# A nanobody against an arrestin-like domain

The target is an arrestin C-terminal-like domain-containing protein from Rotaria sp. Silwood1, possibly one domain of it. The site is mostly β-strand surface, bordered by loops.

Target sequence: MIHLGTNETLYLTVFPRVNLLNNPQCLISSVFGNHNRKDVTLKGNIYKLGYVPGEMITGILEIENPRKILLKQVYLSLIQHYRIECNTGKETIIQTILPTIVNTKQEHITEKFSIAIPLTYLAPSYEFHGGFQHMANVHVNYILEFDVKAEGMFTNFDVNIPITLATESDTNLNEYKLNHPTNWLPNSISYHPETITPAE

Starting nanobody: EVQLVESGGGLVQPGGSLRLSCVGSGRISEIYSTGWYRQAPGQEPEFLARIRFTGYTDYADSVKGRFTISRDLAKSTVYLQMDYLKPEDTAVYYCNAQSLFGREDAWGQGTQVTVSS

Predicted structure:
Amino acid sequence: MIHLGTNETLYLTVFPRVNLLNNPQCLISSVFGNHNRKDVTLKGNIYKLGYVPGEMITGILEIENPRKILLKQVYLSLIQHYRIECNTGKETIIQTILPTIVNTKQEHITEKFSIAIPLTYLAPSYEFHGGFQHMANVHVNYILEFDVKAEGMFTNFDVNIPITLATESDTNLNEYKLNHPTNWLPNSISYHPETITPAE
Amino acid sequence: EVQLVESGGGLVQPGGSLRLSCVGSGRISEIYSTGWYRQAPGQEPEFLARIRFTGYTDYADSVKGRFTISRDLAKSTVYLQMDYLKPEDTAVYYCNAQSLFGREDAWGQGTQVTVSS
């Protein structure tokens, strides 16, 4: 532990810059789907897999419910998964429900979904292998989860979609040319030596 | 496609231990989670434990403290260590894998565990 000033401890967290242009496969649409044992099927398209904080994750989904069982709710969540050496955890960043899918037995549902990524300071998606003090392995991943709640036993199911959360995108580059910074994160990284952040 | 093969079942006395193994092959790099379920004759399937792609684990209350899920990524294997076994643990044990994007789940063939004196 290194002390700064008079017997106080300061913990610093450093996040890398992540640019969506370096991962072009996250900028194209992807299909997803799953089903339960009662033939309820959720399938759809997510319009892209890579985002920055403040963006809206959007897409379209279809639900088939040929046996007309009760669909109670569909939760839509953005979940951060992390591992720091042996320590793992997860944090629900934001959760909502699909408002048109509440206590319904409809056979066919088609609709757009959306969920806003908070404009808070969020760690980007990254892997780090190296030594801050010791040879440490750090992984941060994001998952968009659809969680389908239905009547009956063993009828609930989910779909888990990997999301790349970045600090930069080509949209920021284009808007920066006109009126926006190259890094739209609230913290002015250009003023901190190499993205130093206060201990939390 | 993901293929799963369980092993390690058998006959054990009450209070004994067994370790089940689940070896995965195929498109295992896209696995989001791997877990264990069991089903006794005439009973509904029961969730036991799950390990997620990060190593994060979940346990059913009924086995917490007695069962431990773990993995060896180099061997593409997930383990279920079962300690202090009771006759009520007698069942066929199944391994399950869930992939990212919600593609078809994979299930193993099952392995019989019998706890009797």

All structures and binding outcomes here are computational predictions, not experimental measurements. Residues are numbered sequentially along each chain, not by an antibody scheme.

At the start, binder Tyr32, Phe53 and Thr54 gather around target His81, and binder Tyr56 lies along target Thr88 to Lys90. In CDR3, binder Leu100 and Phe101 meet the strand bearing target Pro162. This is the first working design, and it stays until a substitution improves on it.

## The margins of CDR1 and CDR3

E104P ranks far lower than the start. Binder Glu104 only grazes target His35, yet the variant has no reliable pose. Proline restricts the backbone, so altered CDR3 shape is a possible cause.

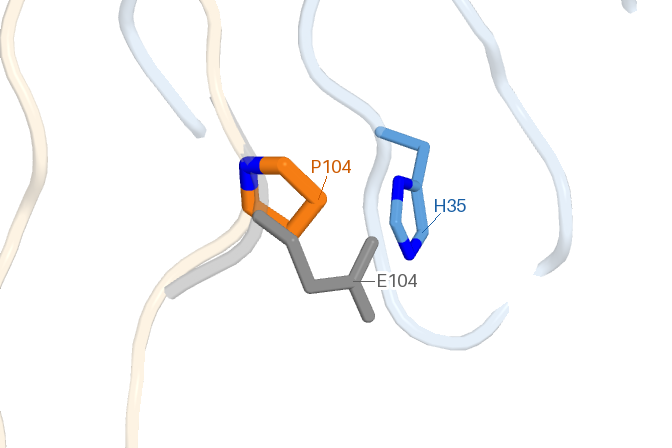
E104P overlaid on the earlier pose near target His35, with the old side chain gray, the new one orange and target residues blue. Only one of the repeated predictions is pictured each time, with dashes for its possible hydrogen bonds; the text follows the consensus of the predictions, so the two can differ.

E30S is strongly disfavored by the calculation. Binder Glu30, in CDR1, has no lasting contact to lose, so the contacts do not explain why the serine variant cannot be placed confidently.

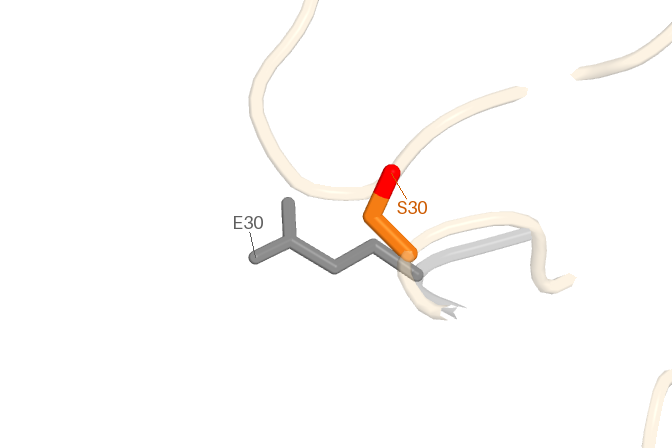
E30S overlaid on the earlier pose, with no target residue close enough to draw.

S99R also ranks much lower, and its placement is uncertain. Binder Ser99 makes no consistent target contact, but a long, charged arginine may disturb its CDR3 neighbors, which do.

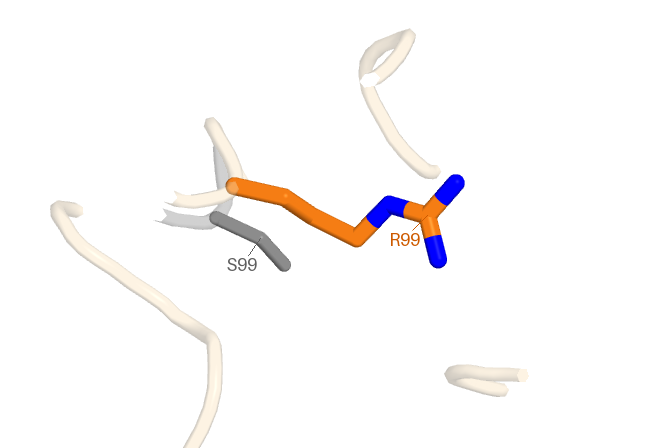
S99R overlaid on the earlier pose, with no target residue near enough to show.

## The surface around target His81

R52Y/E104P ranks higher and becomes the working design. Binder Arg52 only brushes target His81, whereas Tyr52 rests against both His81 and Lys90. Binder Pro104 now touches target His35, and binder Leu100 gains target Asn160, while binder Phe53 loses target Ile143. Since E104P alone is disfavored, tyrosine is the likely source of the gain: it offers a flat ring to the histidine and removes a positive charge near the lysine.

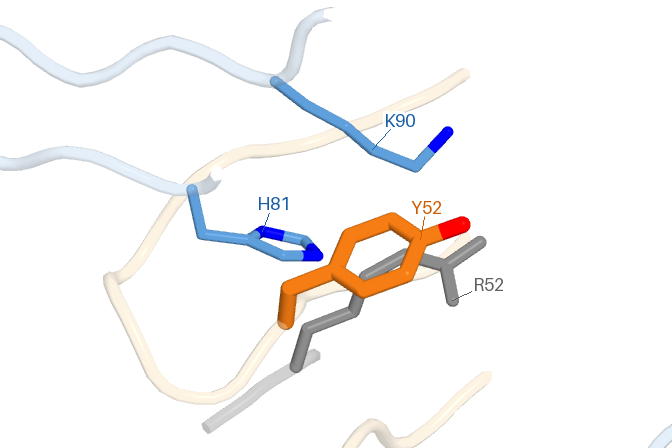
R52Y beside target His81 and Lys90.

With Y32M/G102M, the design ranks far lower and has no dependable pose. Binder Tyr32 hydrogen-bonds to target His81 and lies against Ile143 and Asn160, and methionine lacks both its ring and its hydroxyl. Binder Gly102 skirts target Gly33, Asn34, Val159 and Asn160, where a side chain may be crowded. Either substitution could be responsible.

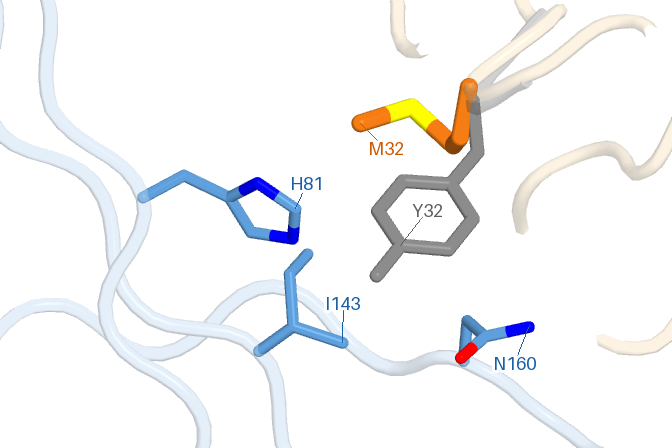
Y32M overlaid on the earlier pose, with target His81, Ile143 and Asn160.

The calculation strongly disfavors Y52S/G55D, finding no convincing placement. Serine is probably too short to span target His81 and Lys90 as binder Tyr52 does. Aspartate also adds charge and limits flexibility at binder Gly55, which only skims target Thr88, so the two effects cannot be separated.

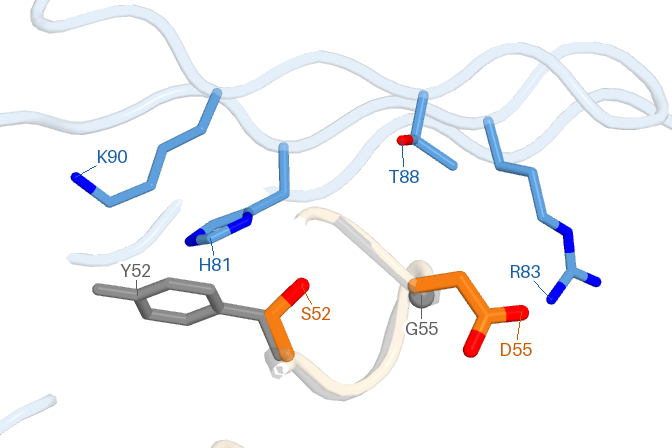
Y52S/G55D overlaid on the earlier pose, with target His81, Arg83, Thr88 and Lys90.

Y52N/F101R likewise ranks far lower, without a trustworthy pose. Asparagine replaces the ring that covers target His81 and Lys90, and arginine brings a charge to where binder Phe101 meets nonpolar target Leu49, Ile161 and Pro162. Both are plausible liabilities.

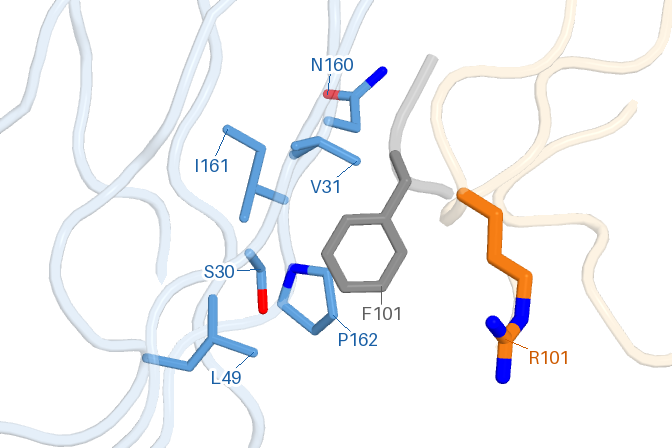
F101R overlaid on the earlier pose, with target Ser30, Val31, Leu49 and Asn160 to Pro162.

## CDR3 and CDR2 along the target strands

L100Y/F101L ranks about level and is not carried forward. Binder Tyr100 keeps target Pro162 and trades Asn160 for Ile143. Binder Leu101 retains target Ile161, Pro162 and the backbone hydrogen bond to Asn160, but gives up Leu49 and the bond to Gly33. Binder Glu44 and Thr54 also lose target Met153 and His81, respectively. The patch appears to accept more than one hydrophobic arrangement.

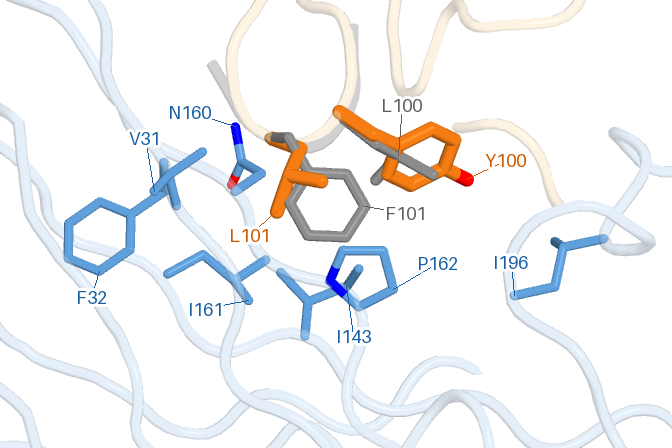
L100Y/F101L among target Val31, Phe32, Ile143, Asn160 to Pro162 and Ile196.

P104A leaves the ranking essentially unchanged, and proline stays. Alanine loses the contact with target His35, and binder Leu100 loses target Asn160, suggesting that neither contact contributes much.

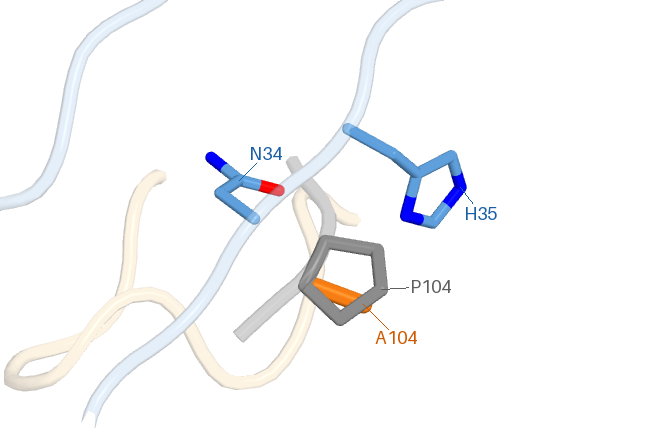
P104A near target Asn34 and His35.

Y56S/D58N is heavily disfavored and yields no credible pose. Binder Tyr56 covers target Thr88, Gly89 and Lys90, a stretch where the glycine leaves room for a broad ring that serine cannot replace. Binder Asp58 only grazes target Lys90, but neutralizing it may remove a useful attraction. Neither substitution is tested alone.

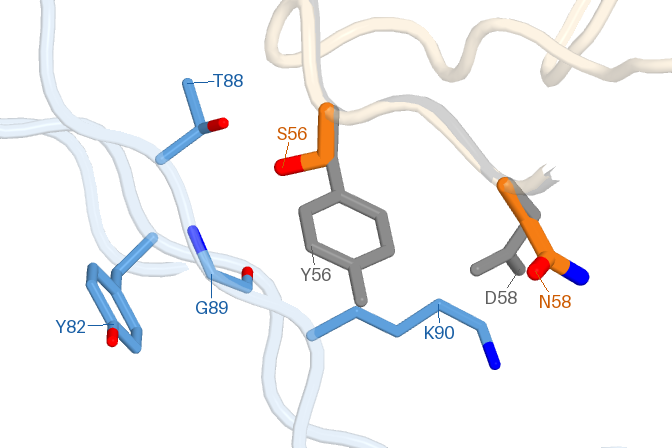
Y56S/D58N overlaid on the earlier pose, with target Tyr82 and Thr88 to Lys90.

L100Y/F101T ranks lower. Binder Tyr100 again meets target Ile143 and Pro162, and binder Glu44 and Thr54 lose the same contacts as before. Binder Thr101 touches target Phe32 and hydrogen-bonds to the Gly33 and Asn160 backbones, but leaves Leu49, Ile161 and Pro162. This design differs from L100Y/F101L only at position 101, so threonine suits it less than leucine, perhaps because a polar, β-branched side chain fits the nonpolar patch poorly.

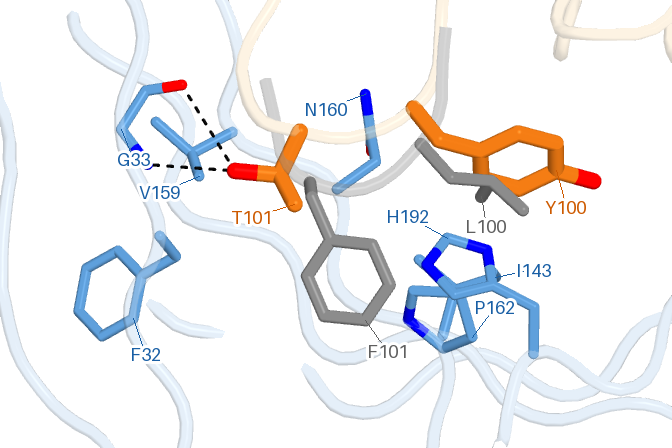
L100Y/F101T with target Phe32, Gly33, Ile143, Val159, Asn160, Pro162 and His192.

F101G ranks about the same as the working design, which keeps phenylalanine. The ring's contacts and the bond to target Gly33 disappear, and the pose shifts, but the backbone hydrogen bond to target Asn160 survives. The ring is therefore dispensable in the model, perhaps because glycine lets the loop resettle. Lost bulk alone cannot explain the threonine result.

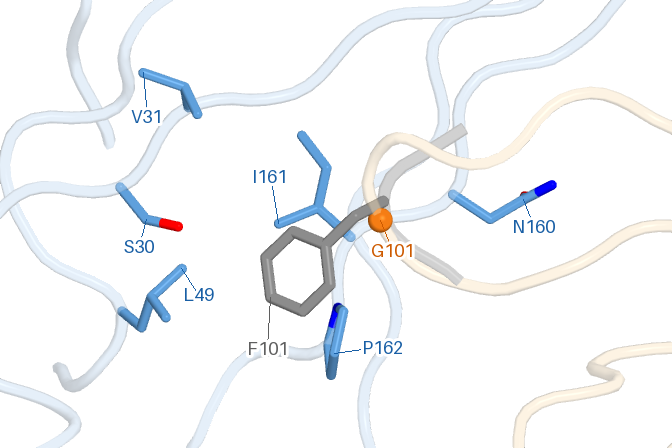
F101G with target Ser30, Val31, Leu49 and Asn160 to Pro162.

Y52M/L100I ranks much lower, with no well-defined pose. Methionine offers target His81 and Lys90 a flexible chain instead of a ring, while isoleucine moves the branch point of binder Leu100, which lies against target Asn160 and Pro162. The result fits a preference for tyrosine at binder position 52 without isolating it.

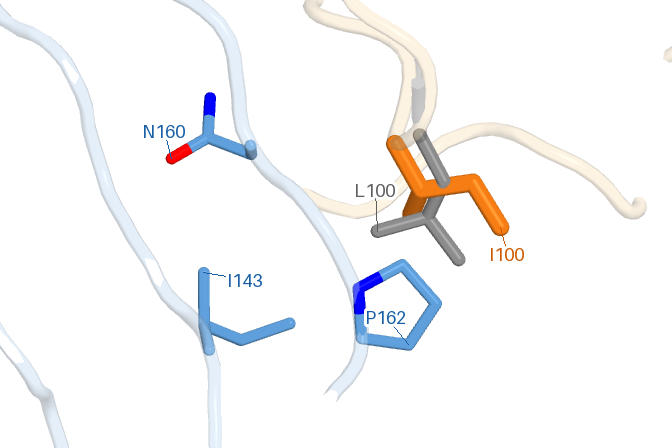
L100I overlaid on the earlier pose, with target Ile143, Asn160 and Pro162.

## Polar contacts across the site

Y32K is strongly disfavored by the calculation. Binder Lys32 still touches target Ile143 and Asn160, hydrogen-bonds to the latter and forms salt bridges with Glu145 and Asp158, but it abandons His81. Elsewhere, binder Phe101 loses its bond to target Gly33, binder Glu44 and Leu100 each lose a contact, and binder Asp105 approaches the like-charged target Asp158. The new ion pairs apparently cannot make up for tyrosine's fit against His81 and these wider disturbances.

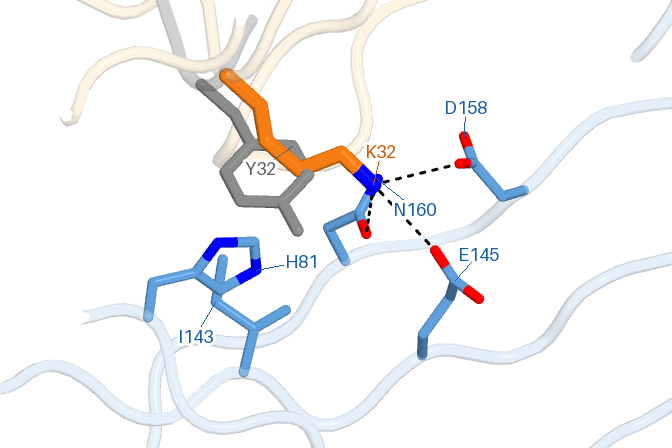
Y32K with target His81, Ile143, Glu145, Asp158 and Asn160.

P104D ranks higher and becomes the working design. Aspartate gives up proline's contact with target His35 and makes no persistent one of its own. Instead, binder Asp105 gains a hydrogen bond to target Asn34 and binder Phe101 reaches target Phe32, while binder Thr54 and Leu100 lose target His81 and Asn160, respectively. The benefit is probably indirect, through loop shape. Alanine brings no gain here, so removing proline is not the whole explanation.

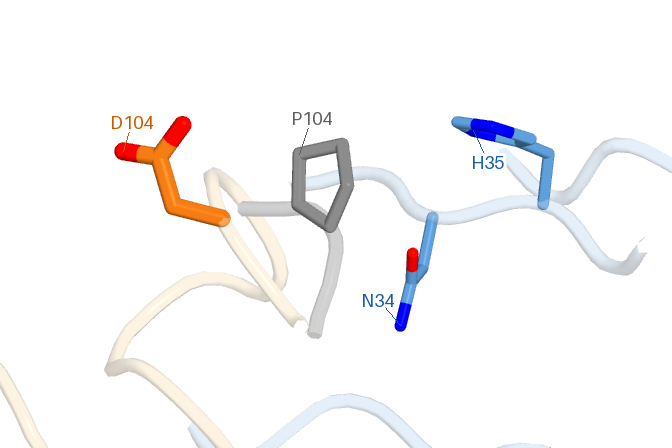
P104D near target Asn34 and His35.

Y52R/D105S ranks far lower. Binder Arg52 replaces the ring's contacts with a positive charge near target Lys90, and binder Ser105 only grazes target Asn34, where aspartate makes a hydrogen bond. Binder Gln98 switches its hydrogen bond from target Asp158 to Asn34, and binder Phe53 regains target Ile143. Repulsion and the rearranged polar contacts may both contribute.

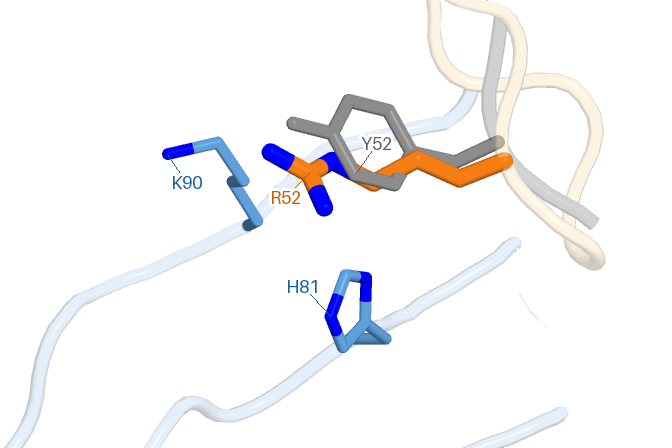
Y52R beside target His81 and Lys90.

## The whole interface

The best design is the one produced by P104D. It differs from the start by R52Y/E104D, ranks far higher and has a confidently predicted interface.

Final nanobody: EVQLVESGGGLVQPGGSLRLSCVGSGRISEIYSTGWYRQAPGQEPEFLARIYFTGYTDYADSVKGRFTISRDLAKSTVYLQMDYLKPEDTAVYYCNAQSLFGRDDAWGQGTQVTVSS

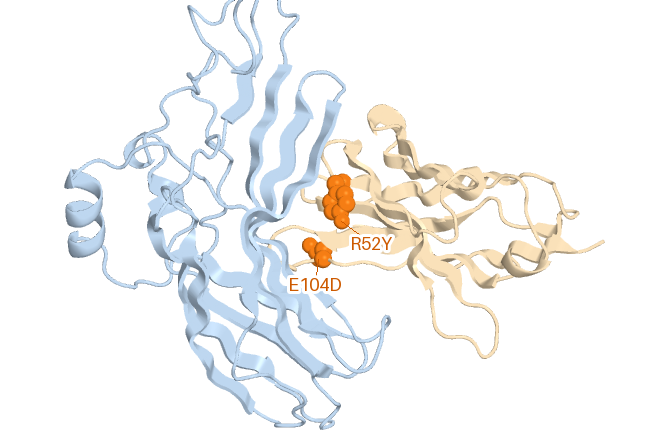
The final complex, with the target pale blue, the binder pale orange and side chains that differ from the start as orange spheres.

The predictions favor aromatic side chains around target His81 and Lys90. Binder Tyr32 supplies a ring and a hydrogen bond, Tyr52 spans both target residues, and Tyr56 covers target Thr88 to Lys90. Binder Phe53 adds contact with target His81 and Asn141, though it is never varied.

In CDR3, the modelled interface rests on a backbone hydrogen bond from binder position 101 to target Asn160, with hydrophobic side chains near target Pro162. Phenylalanine at 101 is retained, although glycine, or leucine alongside Tyr100, does about as well. Aspartate is the favored residue among those tried at binder position 104, and binder Gln98 and Asp105 hydrogen-bond to target Asp158 and Asn34. Untested framework residues Pro45 and Trp107 meet target Phe154.

The calculations argue against lysine at binder position 32, threonine at 101 and, with less certainty because those substitutions come in pairs, losing the rings at 52 and 56 or placing a positive charge near target Lys90. They also disfavor E30S and S99R, so even a binder position without steady target contact may not be free to change.